Interviewer: What is the target, and where does the binder sit?

Designer: It is a lytic transglycosylase domain-containing protein from Tsukamurella. The site is mostly helical, with alanines, threonines and leucines bordered by charged residues, and a 65-residue minibinder lays two helices against it. Every structure and effect described here is computed, not measured.

Interviewer: The target sequence is: MNKSSCALVASLLALGMSGTSFAAHADPNPAASAVPAIPAEYRAPLSEAGKTCPQVDAPLVAGILSAETGFRTDLTPPSGAVSVGNIPPMMWAKFAKPGEQPSDPAAGTHVTARYLCSVAADVEKISAGTSAEGKTALLVTAFSAGSTFATRLRDGSALADTSTPAILTETAAYTAKVLSARDEYKKQGI

The binder starts as: EEEPLSEEEFEELMDEFRDAVIEVVEEDGLEIDEDTEDDITMVIALFAAALRQYQERLRRRRRRR

What does L13K, in the first helix, do?

Designer: Predicted binding is improved. Neither leucine nor lysine holds a steady contact with the target, so although the binder shifts, the contacts don't explain why. L13K joins the parent sequence, the best design so far, against which each mutant is compared.

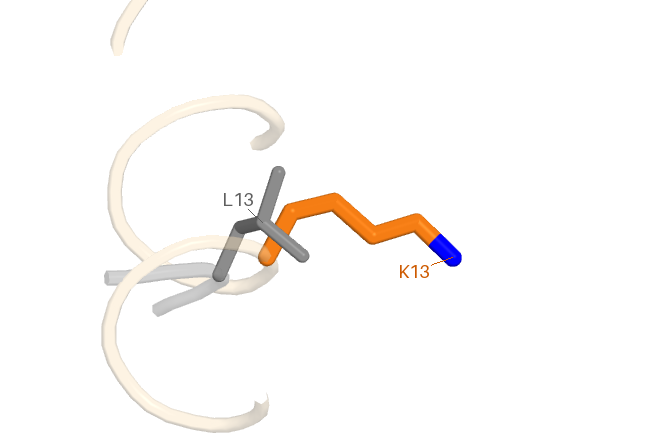
L13K, with no target residue near enough to draw; close-ups show old side chains in gray, new ones in orange and target residues in blue. In every panel, a dashed line is a polar contact in that particular model; some don't hold up in repeat predictions, and the text doesn't count them.

Interviewer: And D39N, in the second helix?

Designer: Predicted binding is essentially unchanged. The binder's aspartate sits near the target's Asp183, a like charge. Neutral asparagine hydrogen-bonds to that residue and to target Ser180, while still resting on Leu179. The chemistry looks more comfortable, but the parent sequence stays as it is.

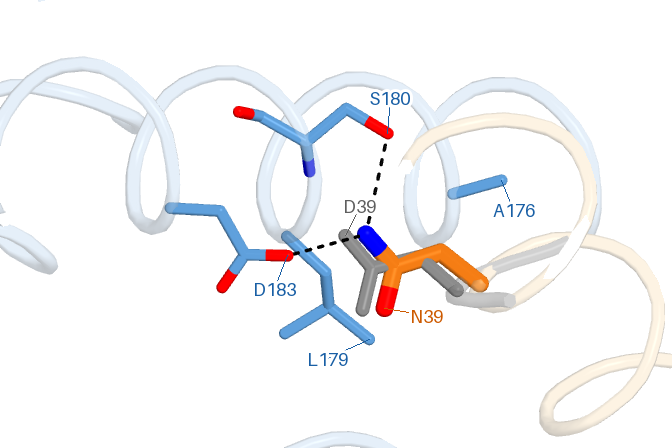
D39N with target Ala176, Leu179, Ser180 and Asp183.

Interviewer: What about E26D, in the first helix?

Designer: Computed binding goes down. Neither acid has a steady target partner, but the binder moves, and its Leu46, Phe47 and Tyr54 lose contact with target Leu153, Phe149 and Ala160, respectively. Aspartate suits helices less well than glutamate, which may explain this indirect effect.

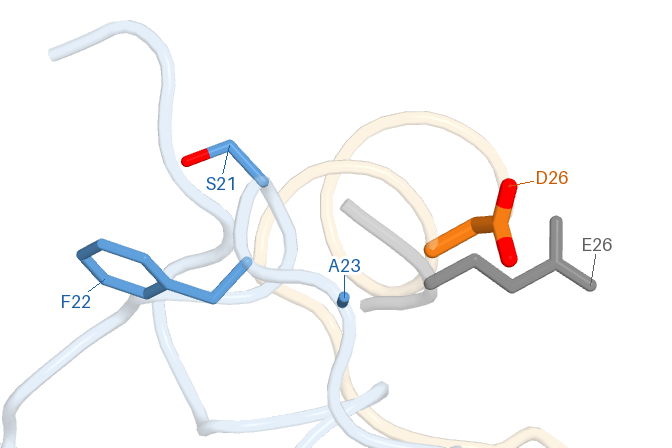
E26D with target Ser21, Phe22 and Ala23.

Interviewer: How do D39N, A50G and R62L fare together in the second helix?

Designer: This mutant outperforms in silico, and all three mutations enter the parent sequence. Asn39 again hydrogen-bonds to target Ser180 and Asp183. Ala50 rested on target Leu153, whereas Gly50 only grazes it and Gly156, and binder Leu46 loses Leu153 too. Position 62 has no steady contact either way. Since D39N alone was neutral, the other mutations or the combination probably matter, but none can be singled out.

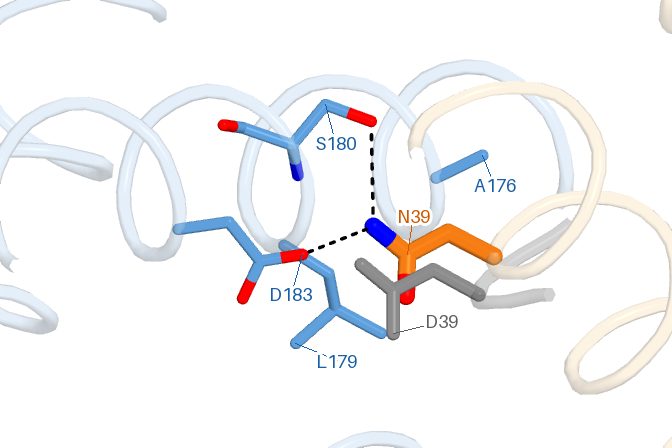
D39N in the triple mutant, with target Ala176, Leu179, Ser180 and Asp183.

Interviewer: What happens with V25L, in the first helix?

Designer: Computed binding holds level. Leucine lies against target Ala173 and Lys177 just as valine does, so the extra carbon finds no new partner. The binder shifts, and its Leu30 comes away from Lys177.

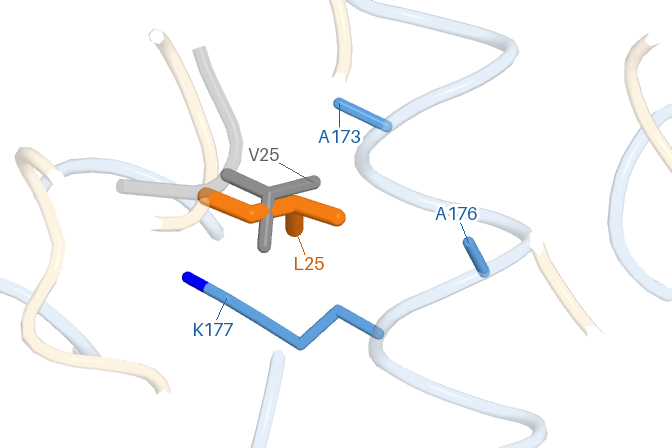
V25L with target Ala173, Ala176 and Lys177.

Interviewer: And Y54K, in the second helix?

Designer: That is a predicted loss. Tyrosine covers target Gly156 and Ala160, while lysine only brushes Ala160 and Asp161. The pose changes, and binder Gln53 loses its hydrogen bond to the backbone of target Arg154. A broad ring probably fits over these small residues better than a flexible, charged chain.

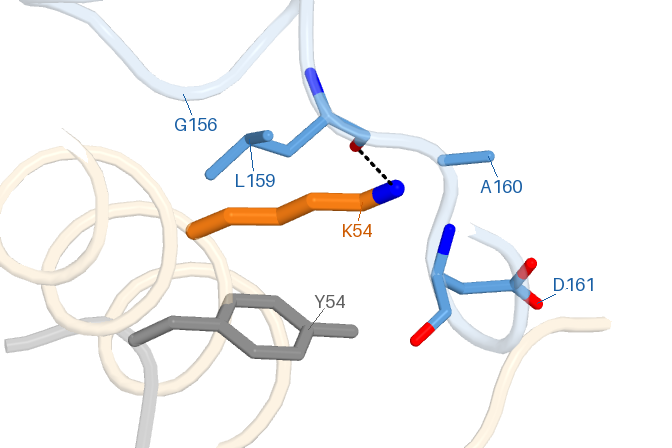
Y54K with target Gly156, Leu159, Ala160 and Asp161.

Interviewer: What about F17L and V21A in the first helix, with L51Q in the second?

Designer: Predicted binding is greatly reduced. Binder Phe17 and Val21 together cover target Leu168, Thr169, Ala172 and Ala173, but Leu17 keeps only Leu168, and Ala21 only Ala173. Gln51 retains target Leu159, adding a hydrogen bond to its backbone and a contact with Gly156. The binder resettles, trading contacts elsewhere. Thinner hydrophobic packing is a plausible cause, though the mutations can't be separated.

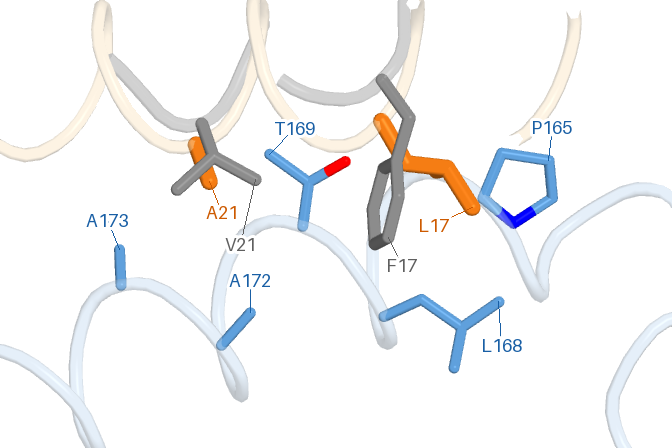
F17L and V21A with target Pro165, Leu168, Thr169, Ala172 and Ala173.

Interviewer: What does T36V do in the second helix?

Designer: It performs about like the parent sequence in silico. Threonine hydrogen-bonds to target Ser180, while valine, similar in shape but lacking the hydroxyl, hardly reaches it. That bond appears dispensable.

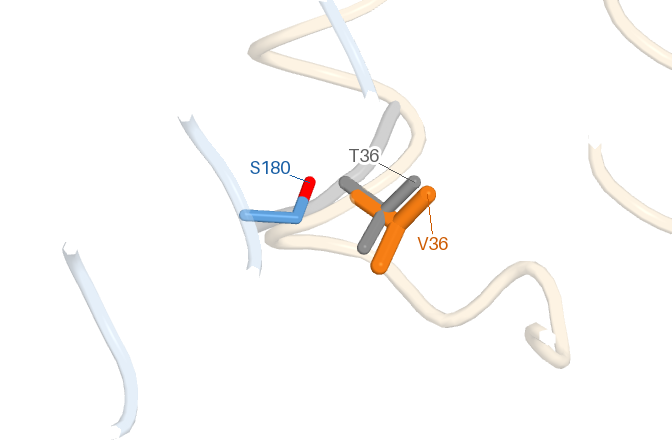
T36V with target Ser180.

Interviewer: And F17Y with L30F, in the connecting loop, and R57V, in the second helix?

Designer: The mutant underperforms in silico. Phe30 extends leucine's contact with target Lys177 to Ala34, Val35 and Ser180. However, Tyr17 loses target Thr169 and Ala172, and Val57 gives up arginine's hold on target Gly156 and the Asp155 backbone. Binder Val43 also leaves target Ala176. The broader loop contact apparently fails to compensate.

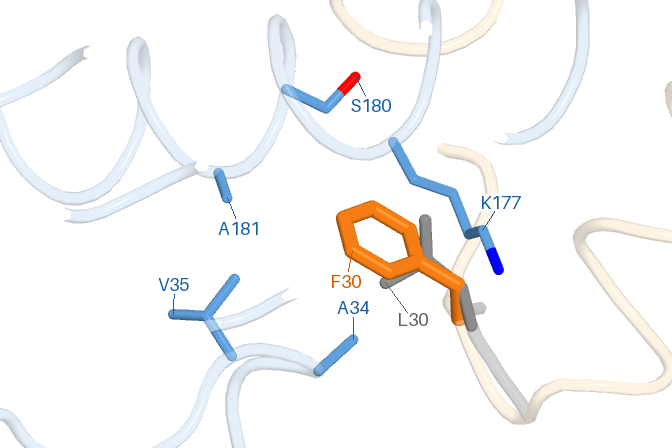
L30F with target Ala34, Val35, Lys177, Ser180 and Ala181.

Interviewer: How does Q53E, in the second helix, fare?

Designer: There is no clear predicted gain or loss. Glutamine's hydrogen bond to the backbone of target Arg154 gives way to glutamate lying against Gly156. As the binder shifts, its Leu51 leaves target Leu159 and its Tyr54 leaves Gly156. This edge seems to tolerate some rearrangement.

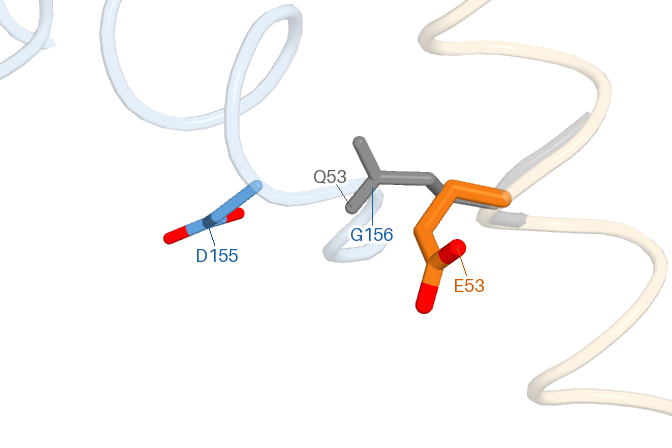
Q53E with target Asp155 and Gly156, the old binder overlaid on the new pose.

Interviewer: What about F17V, L30A and R57L?

Designer: Computed binding drops. Val17 touches target Pro165 and Leu168 but misses Thr169 and Ala172, which the ring reached. Ala30 loses target Lys177, and Leu57 loses Asp155 and Gly156. The pose moves, again parting binder Val43 from target Ala176. All three side chains are shorter, and any could contribute.

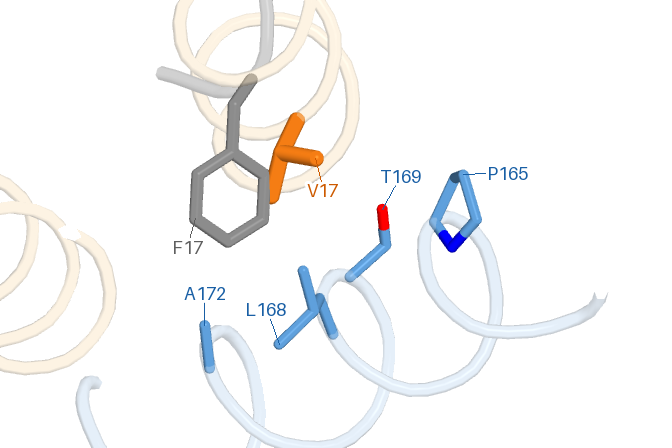
F17V with target Pro165, Leu168, Thr169 and Ala172.

Interviewer: And L30P in the loop, with D35Q and L46N in the second helix?

Designer: Predicted binding is reduced. Pro30 meets target Ala34 instead of Lys177. Gln35 replaces a salt bridge to target Lys187 with hydrogen bonds to it and Asp183. Asn46 only skims target Ala137 and Leu138, where leucine nestled. A polar amide on that hydrophobic patch could be responsible, as could proline constraining the loop.

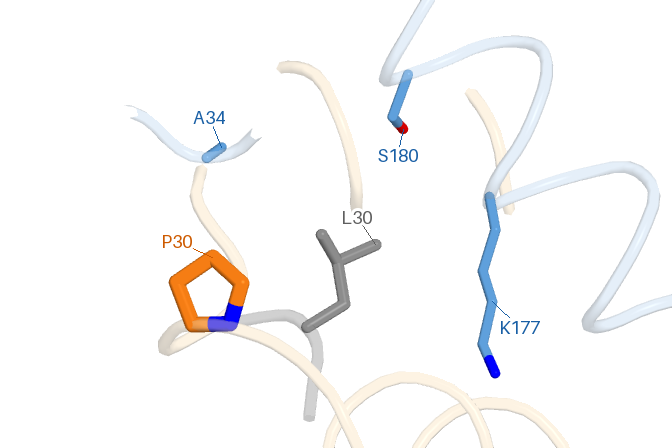
L30P with target Ala34, Lys177 and Ser180.

Interviewer: What does R57Q do alone?

Designer: Computed binding stays about the same. Glutamine keeps the hydrogen bond to the backbone of target Asp155, though not the contact with Gly156. Arginine's charge therefore seems unnecessary here.

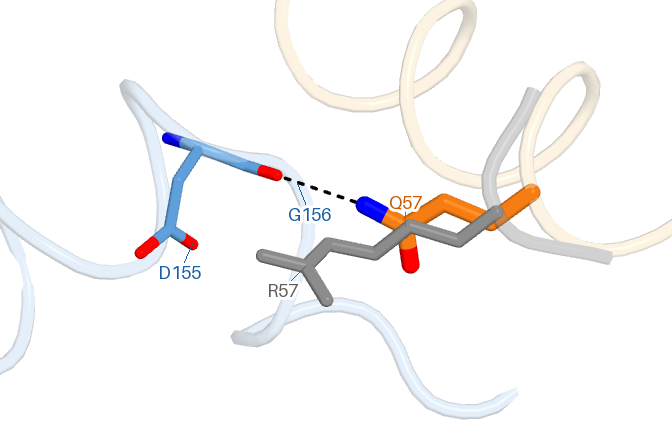
R57Q with target Asp155 and Gly156.

Interviewer: How about F17N, V21L and L46H?

Designer: They bring a large predicted loss. The original residues meet the target around Ala172 and Leu138, but the mutant can't be placed reliably, so its contacts offer no explanation. Making two hydrophobic positions polar while enlarging a third may disrupt the fit.

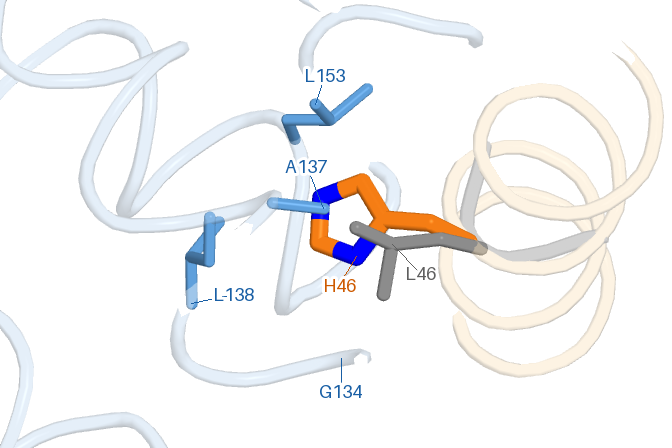
L46H with target Gly134, Ala137, Leu138 and Leu153.

Interviewer: And D35V?

Designer: Predicted binding is effectively unchanged. The salt bridge to target Lys187 disappears, and valine leans on target Asp183 instead. Either that bridge contributes little or the new contact offsets it.

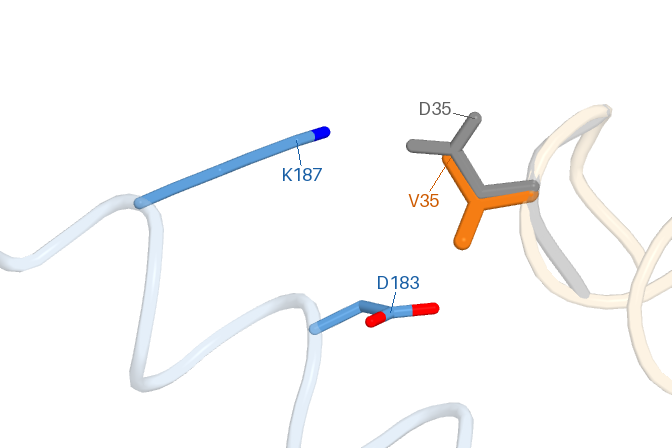
D35V with target Asp183 and Lys187, the old binder overlaid on the new pose.

Interviewer: What about M42L, in the second helix?

Designer: It roughly matches the parent sequence in silico. Leucine keeps methionine's contact with target Glu133 and adds Ala137, while binder Tyr54 slips off target Gly156. Either hydrophobic side chain seems to serve.

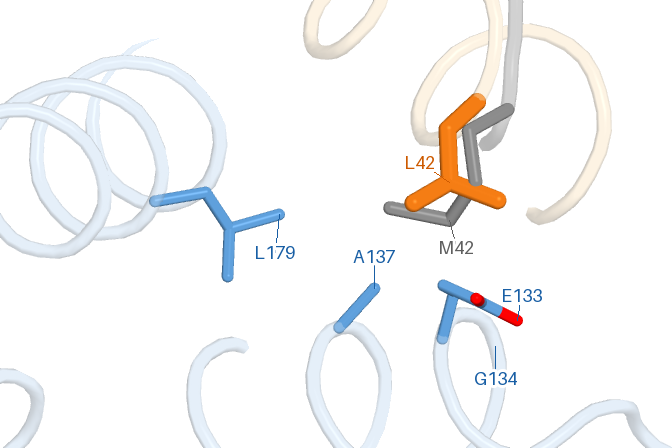
M42L with target Glu133, Gly134, Ala137 and Leu179.

Interviewer: What does V21L do alone?

Designer: Computed binding goes down sharply. Leucine touches the same target residues as valine, Thr169, Ala172 and Ala173, while binder Val25 loses Ala173. That modest difference hardly explains so large an effect. Possibly the helices approach so closely that compact, beta-branched valine fits and longer leucine crowds them.

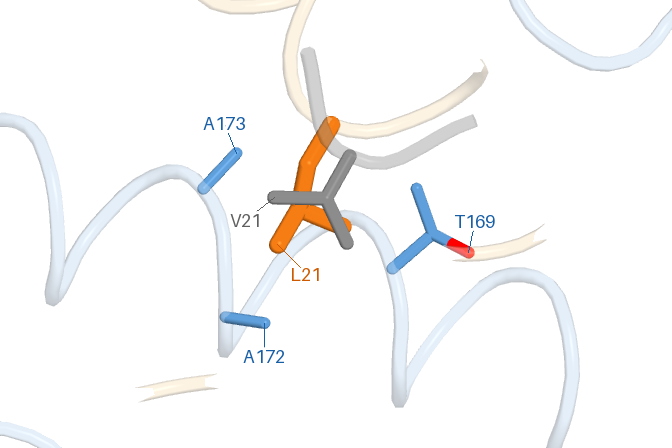
V21L with target Thr169, Ala172 and Ala173.

Interviewer: And V21P, D35S and L51F?

Designer: The mutant underperforms by a wide margin in silico. Pro21 keeps valine's partners, Ser35 trades target Lys187 for a hydrogen bond to Asp183, and Phe51 adds target Ala160 to Leu159. Other contacts form, but binder Phe17, Val43 and Phe47 lose target Thr169, Ala176 and Leu168, respectively. Proline may distort the first helix, though its effect isn't isolated.

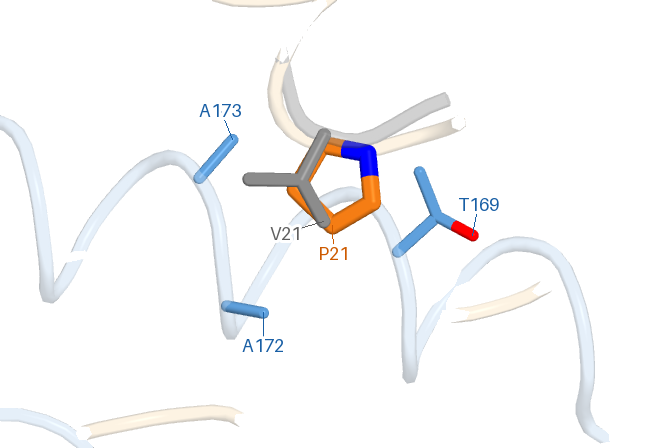
V21P with target Thr169, Ala172 and Ala173.

Interviewer: Which design is best overall?

Designer: The one carrying L13K, D39N, A50G and R62L. Its predicted binding is greatly improved over the start, and its interface is modelled with confidence.

Its sequence is: EEEPLSEEEFEEKMDEFRDAVIEVVEEDGLEIDEDTEDNITMVIALFAAGLRQYQERLRRRLRRR

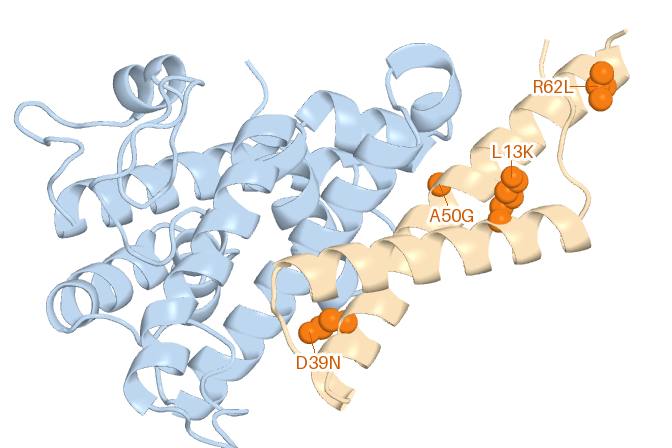
The final complex, with the target pale blue, the binder pale orange and side chains that differ from the start as orange spheres.

Interviewer: So what does this target want from a binder?

Designer: The predictions favor a closely fitted hydrophobic face against the target helix bearing Leu168, Ala172 and Ala176, supplied by binder Phe17, Val21, Val43 and Phe47. The case for compact valine at 21 is strongest, since leucine alone brings a large predicted loss. Phenylalanine at 17 and leucines at 30 and 46 also look preferable, though they change only alongside other mutations. The roles of Val43 and Phe47 are inferred from contacts alone. Further along, the predictions favor tyrosine over lysine at 54, lying across target Gly156 and Ala160.

The rim is more forgiving: binder positions 25, 35, 36, 39, 42, 53 and 57 each accept a single substitution with little predicted effect. Positions without steady contacts can still matter, with lysine favored at 13 and glutamate at 26, and Asn39, Gly50 and Leu62 are favored as a set. The predictions argue against resizing Val21, shrinking the central hydrophobic side chains or making them polar, and introducing residues likely to unsettle the first helix.